# Mutating a nanobody against prokineticin 2

The target, prokineticin 2 from Myotis: ACNDDFQCVGNTCCAVSIWIRGLRLCTPMGRAGDSCHPRSRKVPFFGRRMLHTCPCMPGLACSRAAVNRFVCLARK

The starting nanobody (VHH): QVQLQESGGGLVQPGGSLRLSCAASGSSVSSYFMGWYRQDPGKGRELVALIDTNGNIYYAGSVKGRFTISRDNAKNTVYLEMSSLKPEDTAVYYCNALKIDSAYGGTHFWGQGTQVTVSS

Co-folded model of the target and the binder:
């Protein structure tokens, strides 16, 4: 388990787990086509991530695909 | 696919110690979130201890200070060293490997379990 992103190496971040209730786990950053949250790039300076998803991989942006659906896509 | 086999369970008196082993094959334990769960009859499985791919460790409050999880990558084996055992630690203990491929893509792999009984 982790408490902040500094405990996570590579292209991972400390996100709220959907597999183990009550824990945060070092979770892979979003790849192309993965669902994302548009606010996942904003990590509160004084807080912990409250989302299940990490930001998209470098070179990708979290783009709107539908009204309530965002996915990681290549930046223009 | 990883396959897991537990061993080391048995009958022990209160205050005693046991070491459980989880031998893995098919994949390296270093690629998984490795954990120990336990289950009483008729109840769900409870997470006891977890070691992640970076070596960060979690213990359930009920076992913290008494149990130690460790990973030996050379032997492809995860251990649970249990000490100061209490009757309430009696359960079937399961080894678990969790592979997380994406925010919503994760898979648990389970061993068959090993019985631990703490009784006078």
């Amino acid at each position: 388990a982790c408490n902040d992103d500094f405990q996570c190496v590579g292209n991972t971040c400390c996100a709220v787990s959907i597999w183990i209730r009550g824990l945060r786990l070092c979770t892979p950053m979003g790849r192309a086509g993965d669902s994302c949250h548009p606010r996942s790039r904003k990590v509160p300076f004084f807080g912990r991530r409250m989302l299940h998803t990490c930001p998209c991989m470098p070179g990708l942006a979290c783009s709107r695909a539908a009204v309530n659906r965002f996915v990681c896509l290549a930046r223009k | 696919q990883v396959q897991l086999q537990e061993s080391g369970g048995g009958l022990v008196q209160p205050g005693g110690s046991l070491r459980l082993s989880c031998a893995a094959s098919g994949s390296s334990v270093s690629s998984y979130f490795m954990g120990w769960y336990r289950q009483d009859p008729g109840k769900g499985r409870e997470l006891v201890a977890l070691i992640d791919t970076n070596g960060n460790i979690y213990y359930a409050g009920s076992v913290k200070g008494r149990f130690t999880i460790s990973r030996d990558n050379a032997k492809n084996t995860v251990y649970l060293e249990m000490s100061s055992l209490k009757p309430e630690d009696t359960a079937v203990y399961y080894c678990n490997a969790l592979k997380i491929d994406s925010a919503y893509g994760g898979t648990h792999f389970w061993g068959q379990g090993t019985q631990v009984t703490v009784s006078s």

Both chains are numbered sequentially, not by an antibody scheme. All structures and binding outcomes here were estimated by computation, and none has been measured.

The site combined target loop residues I18, W19, I20, L23, R31 and T53 with strand residues L25 and P28 and helical Q7. The nanobody's CDR3 lay against the W19 region, CDR1 covered L25, and CDR2 reached Q7, I20 and L23. Each variant was built on and compared with the template, the best design up to that point.

## N56W

The predicted outcome for N56W, in CDR2, was a wash. Tryptophan, like asparagine, hydrogen-bonded to the backbone of target Q7. It also packed against that residue, to no evident benefit, and was not kept.

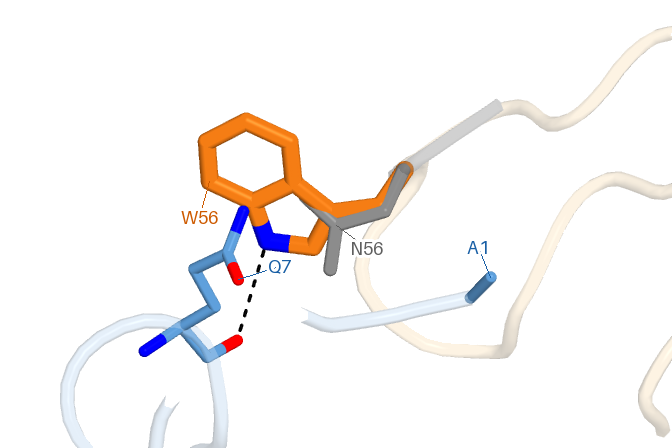
N56W near target A1 and Q7, with the old side chain gray, the new one orange and target residues blue. In every panel, a dashed line is a polar contact in that particular model; only those that persist from model to model count as bonds in the text.

## F33L, N54V and Y58I

Once F33L, N54V and Y58I were introduced, the nanobody became a weaker binder in the prediction. F33 and Y58 had covered target L25 and L23, while N54 grazed the area around Q7. The variant could not be placed reliably. Losing aromatic surface may have mattered, but the mutations could not be judged separately.

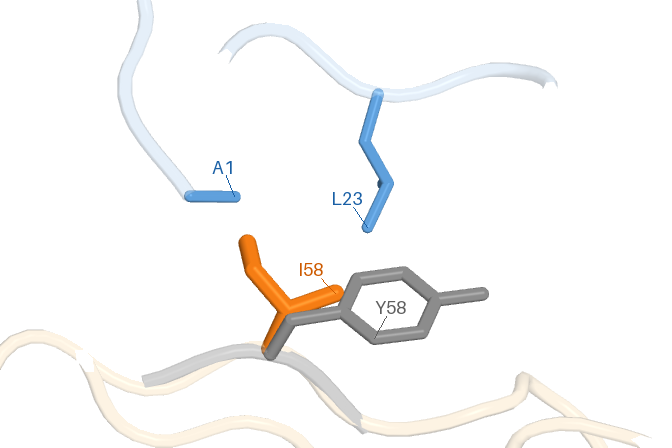
Y58I near target A1 and L23, overlaid on the template's pose.

## G106I

The G106I variant showed reduced predicted binding. This CDR3 glycine had only brushed target W19, and isoleucine gave no dependable model. A bulky, branched side chain may have crowded the loop.

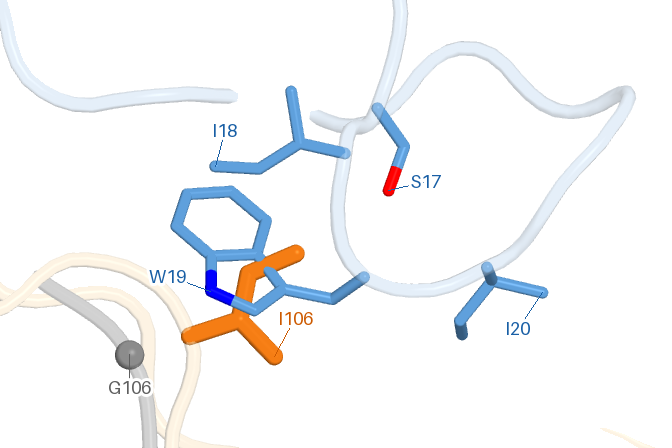
G106I near target S17, I18, W19 and I20, overlaid on the template's pose.

## I100L

For I100L, in CDR3, the computed outcome was a large gain. Leucine kept isoleucine's contacts with target W19 and P28 and added T27. Nearby, binder A103 gained a backbone hydrogen bond to W19, and Y104 reached target H52. Moving the branch one carbon outward probably let the loop settle more closely. This variant became the template.

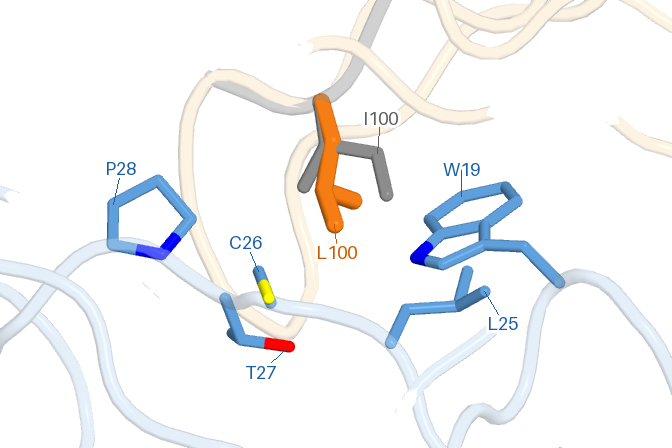
I100L among target W19, L25, C26, T27 and P28.

## L100G

With L100G, the nanobody was predicted to become a far weaker binder. Glycine removed the side chain that had bridged target W19, T27 and P28, and no reliable pose emerged, suggesting that this patch needed hydrophobic filling.

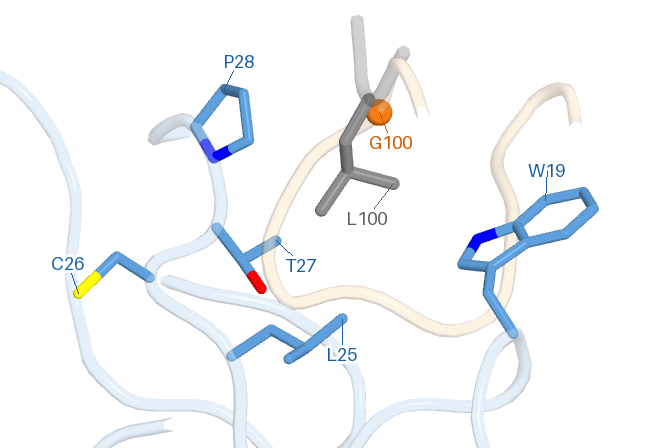
L100G near target W19, T27 and P28, overlaid on the template's pose.

## H108K

The H108K variant showed improved predicted binding. At this CDR3 position, lysine preserved histidine's hydrogen bond to the backbone of target W19 and also packed against that residue. Its long aliphatic stem plausibly suited the tryptophan, although binder L100 lost contact with target T27. H108K joined the template.

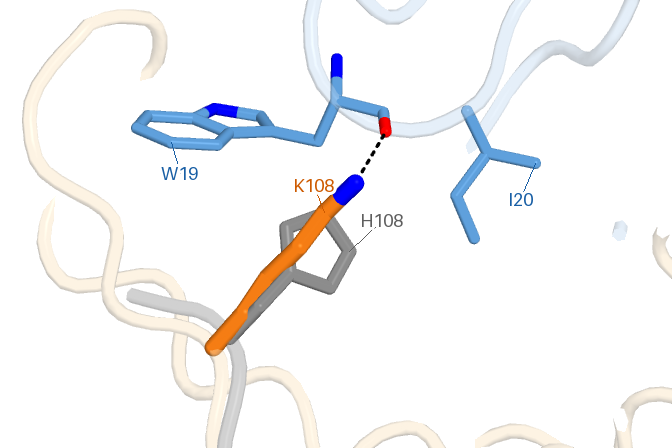
H108K beside target W19 and I20.

## F33L, Y58R and Y104L

Together, F33L, Y58R and Y104L brought a large predicted loss. F33 and Y58 had rested on target L25 and L23, and Y104, in CDR3, had spanned I18, S35, H52 and T53. With all these rings replaced, the model found no convincing arrangement, and no single mutation could be blamed.

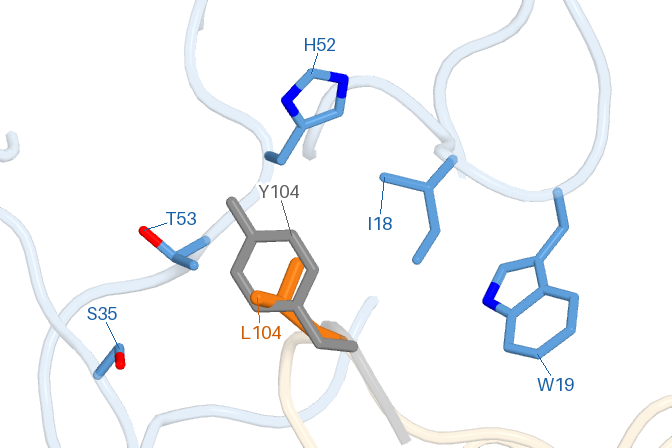
Y104L near target I18, S35, H52 and T53.

## Y104R

Once Y104R was introduced, expected binding became much weaker. Arginine merely skimmed target I18, W19 and S35, leaving H52 and T53, and binder A103 lost its backbone bond to W19. A flexible, charged chain was apparently a poor substitute for a flat ring.

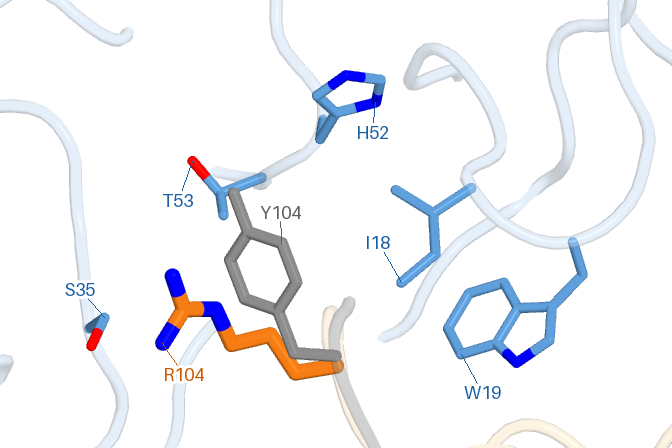
Y104R with target I18, W19, S35, H52 and T53.

## G106Y

The G106Y variant showed sharply reduced predicted binding. No trustworthy pose was obtained. As with isoleucine, the likely difficulty was too much bulk where glycine had lain beside target W19.

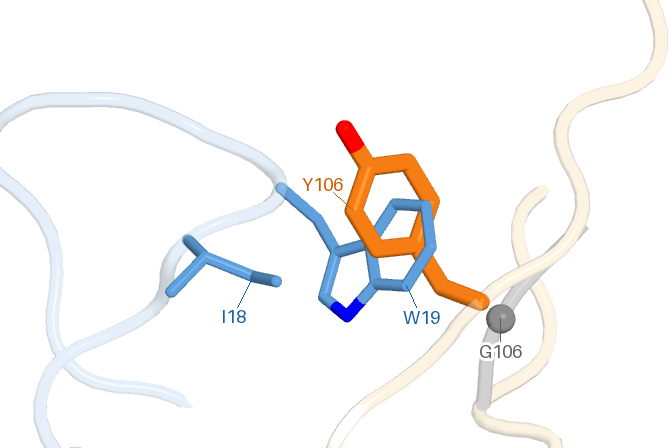
G106Y near target I18 and W19, overlaid on the template's pose.

## Y104F

Against the template, Y104F was a wash in the calculation. Phenylalanine reproduced tyrosine's packing on target I18, S35, H52 and T53, implying that the ring mattered and the hydroxyl contributed little. The template retained tyrosine.

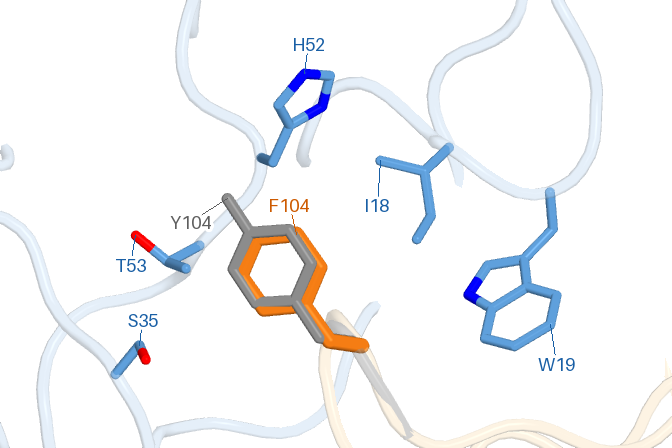
Y104F with target I18, S35, H52 and T53.

## Y104V

Y104V made the nanobody a far weaker binder in the model. Valine held only target I18, and binder A103 again lost its bond to W19. Hydrophobicity alone seemed insufficient without the reach of a ring.

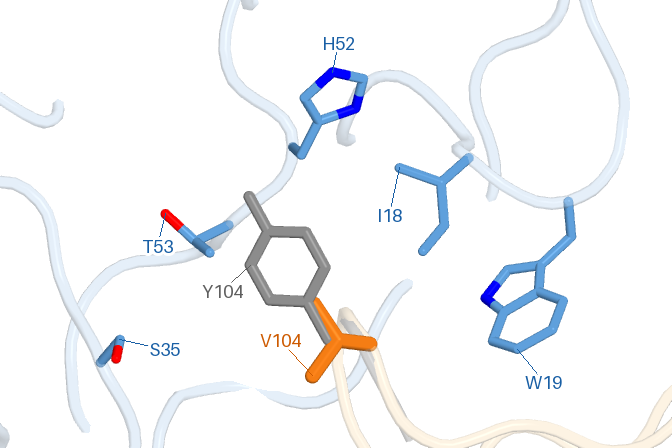
Y104V near target I18, S35, H52 and T53.

## F33Y, Y104F and G106V

The variant carrying F33Y, Y104F and G106V showed greatly reduced predicted binding. Y33 kept target L25 and added a hydrogen bond to the C26 backbone, V106 packed on target W19, and binder L100 reached L25. However, F104 lost target S35, binder L98 left W19 and I20, and A103 lost its backbone bond. Since Y104F alone had been neutral, suspicion fell on the other mutations, perhaps valine displacing CDR3.

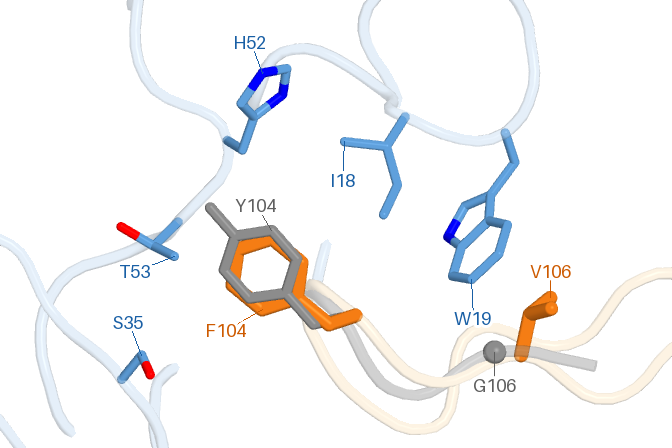
Y104F and G106V with target I18, W19, S35, H52 and T53.

## G106L

The computed outcome for G106L was a large loss, and the complex could not be modelled with confidence. Leucine branches farther from the backbone than isoleucine, so size beside target W19 seemed a better explanation than branching.

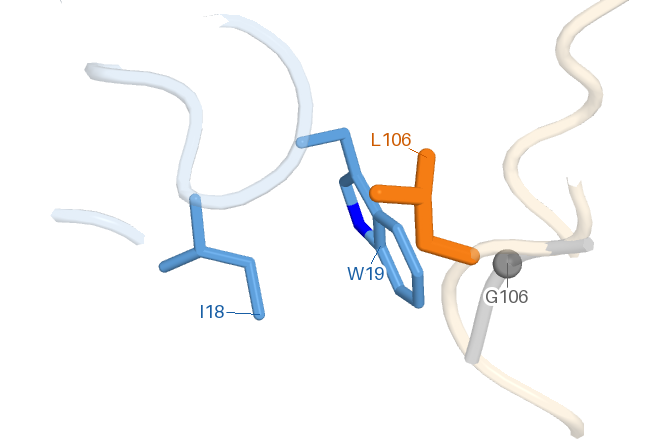
G106L near target I18 and W19, overlaid on the template's pose.

## Y104P

Once Y104P was introduced, predicted binding became far weaker, with no credible pose. Proline removed the aromatic surface that had covered target I18, S35, H52 and T53, and may also have distorted the CDR3 backbone.

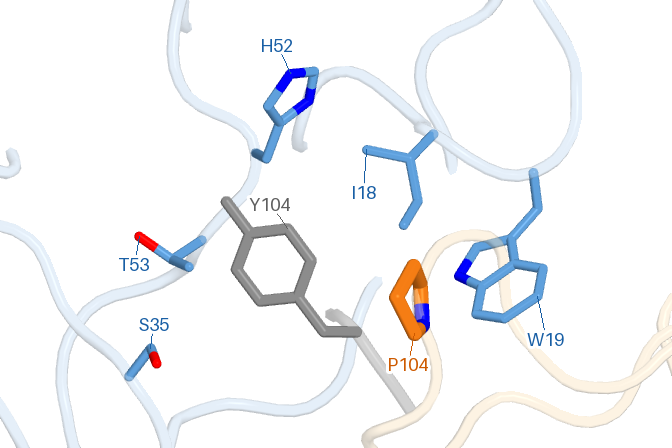
Y104P near target I18, S35, H52 and T53, overlaid on the template's pose.

## Y58I

Alone, Y58I showed greatly reduced predicted binding. Isoleucine still packed on target L23 and also touched A1, while binder D52 gained a hydrogen bond to the A1 backbone. These contacts did not explain the loss.

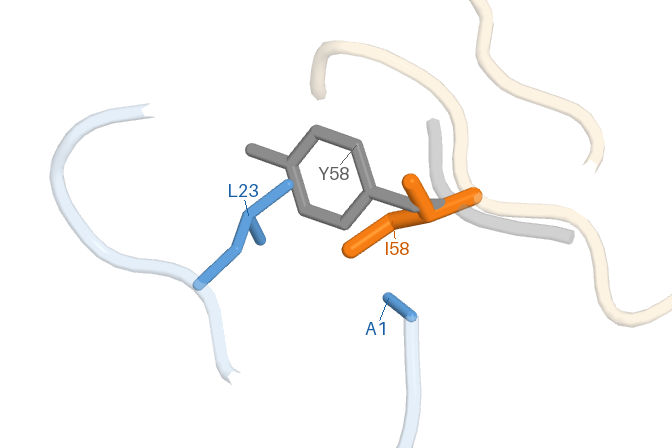
Y58I beside target A1 and L23.

## L50V

L50V, in CDR2, produced a large predicted loss. Leucine had packed on target I20, whereas the valine variant had no reliable placement. The shorter side chain may have fallen short of I20.

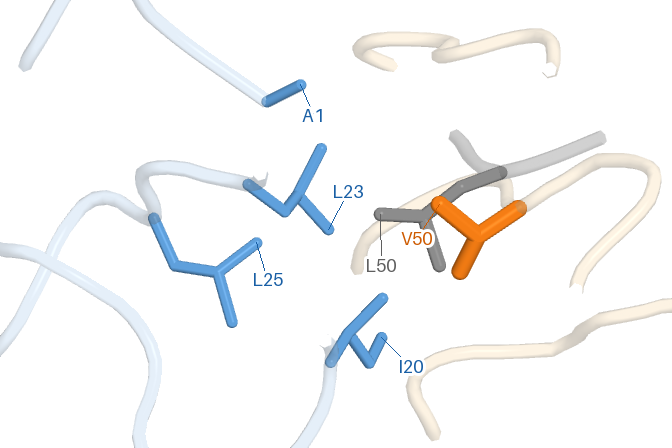
L50V near target I20, L23 and L25, overlaid on the template's pose.

## D101L, G105R and G106A

With D101L, G105R and G106A in CDR3, the nanobody became a tighter binder in the prediction. L101 kept aspartate's backbone hydrogen bond to target R31. A106 packed on target W19, perhaps because a methyl group fitted where larger groups had not. Binder L100 gained target L25 and regained T27.

On the other hand, R105, replacing a glycine that had grazed W19, brought a like charge close to R31, and binder K108 lost its hydrogen bond to W19. No mutation could be credited individually, and all three entered the template.

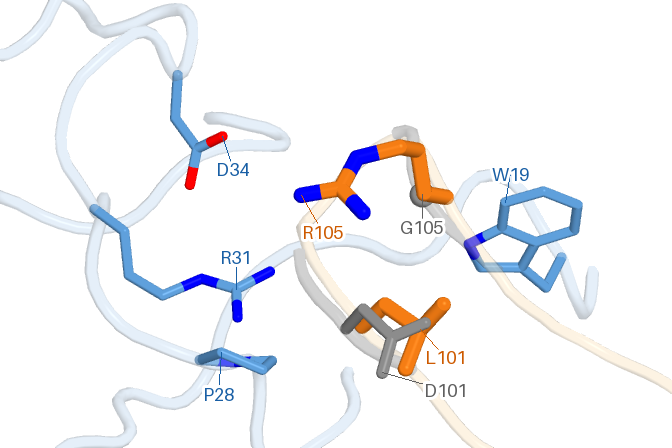
D101L and G105R near target W19, P28, R31 and D34.

## L101G

The L101G variant showed much reduced predicted binding. The backbone bond to target R31 disappeared, and glycine only brushed T27 and P28. Binder S102 and A103 picked up target D34, but L98 lost I20, and L100 lost T27 and P28. Aspartate and leucine had both supported the R31 bond, so glycine's flexibility probably let the loop shift. The template was retained.

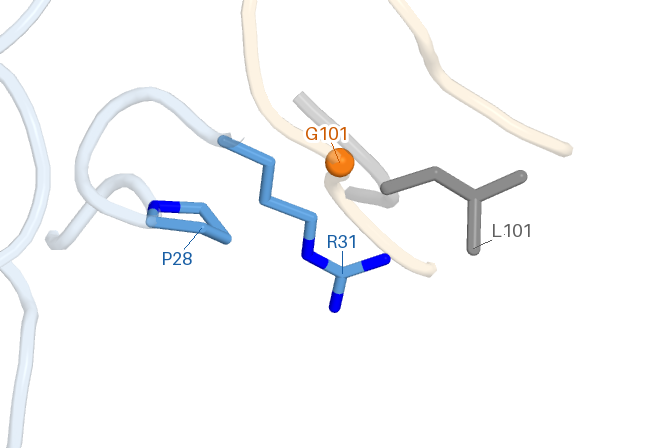
L101G near target P28 and R31.

## The resulting design

The best design overall carried I100L, D101L, G105R, G106A and H108K. It had a confidently modelled interface and was predicted to bind far better than the starting nanobody.

Its sequence: QVQLQESGGGLVQPGGSLRLSCAASGSSVSSYFMGWYRQDPGKGRELVALIDTNGNIYYAGSVKGRFTISRDNAKNTVYLEMSSLKPEDTAVYYCNALKLLSAYRATKFWGQGTQVTVSS

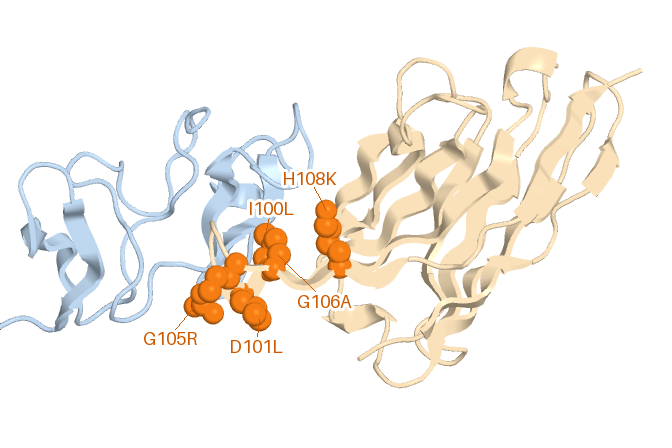
The final complex, with the target pale blue, the binder pale orange and side chains differing from the start as orange spheres.

## What the target wants from a binder

The predictions favored a closely fitted, largely hydrophobic CDR3 around target W19. That meant leucine at binder position 100, against W19, L25, T27 and P28, and tyrosine or phenylalanine at 104, across I18, S35, H52 and T53. Position 106 suited glycine or alanine, and lysine was preferred to histidine at 108. Backbone hydrogen bonds from binder 101 to target R31 and from 103 to W19 accompanied the best designs.

Outside CDR3, the predictions favored keeping L50 on target I20 and Y58 on L23. Binder F33 on L25 and L98 on W19 and I20 completed the packing, though neither was mutated alone, while N54 and N56 hydrogen-bonded to target Q7.

The changes to avoid were glycine at 100 or 101, bulk at 106, non-aromatic residues at 104, and the smaller side chains tried at 50 and 58. Added contacts seldom signalled better predicted binding when the existing CDR3 packing was lost.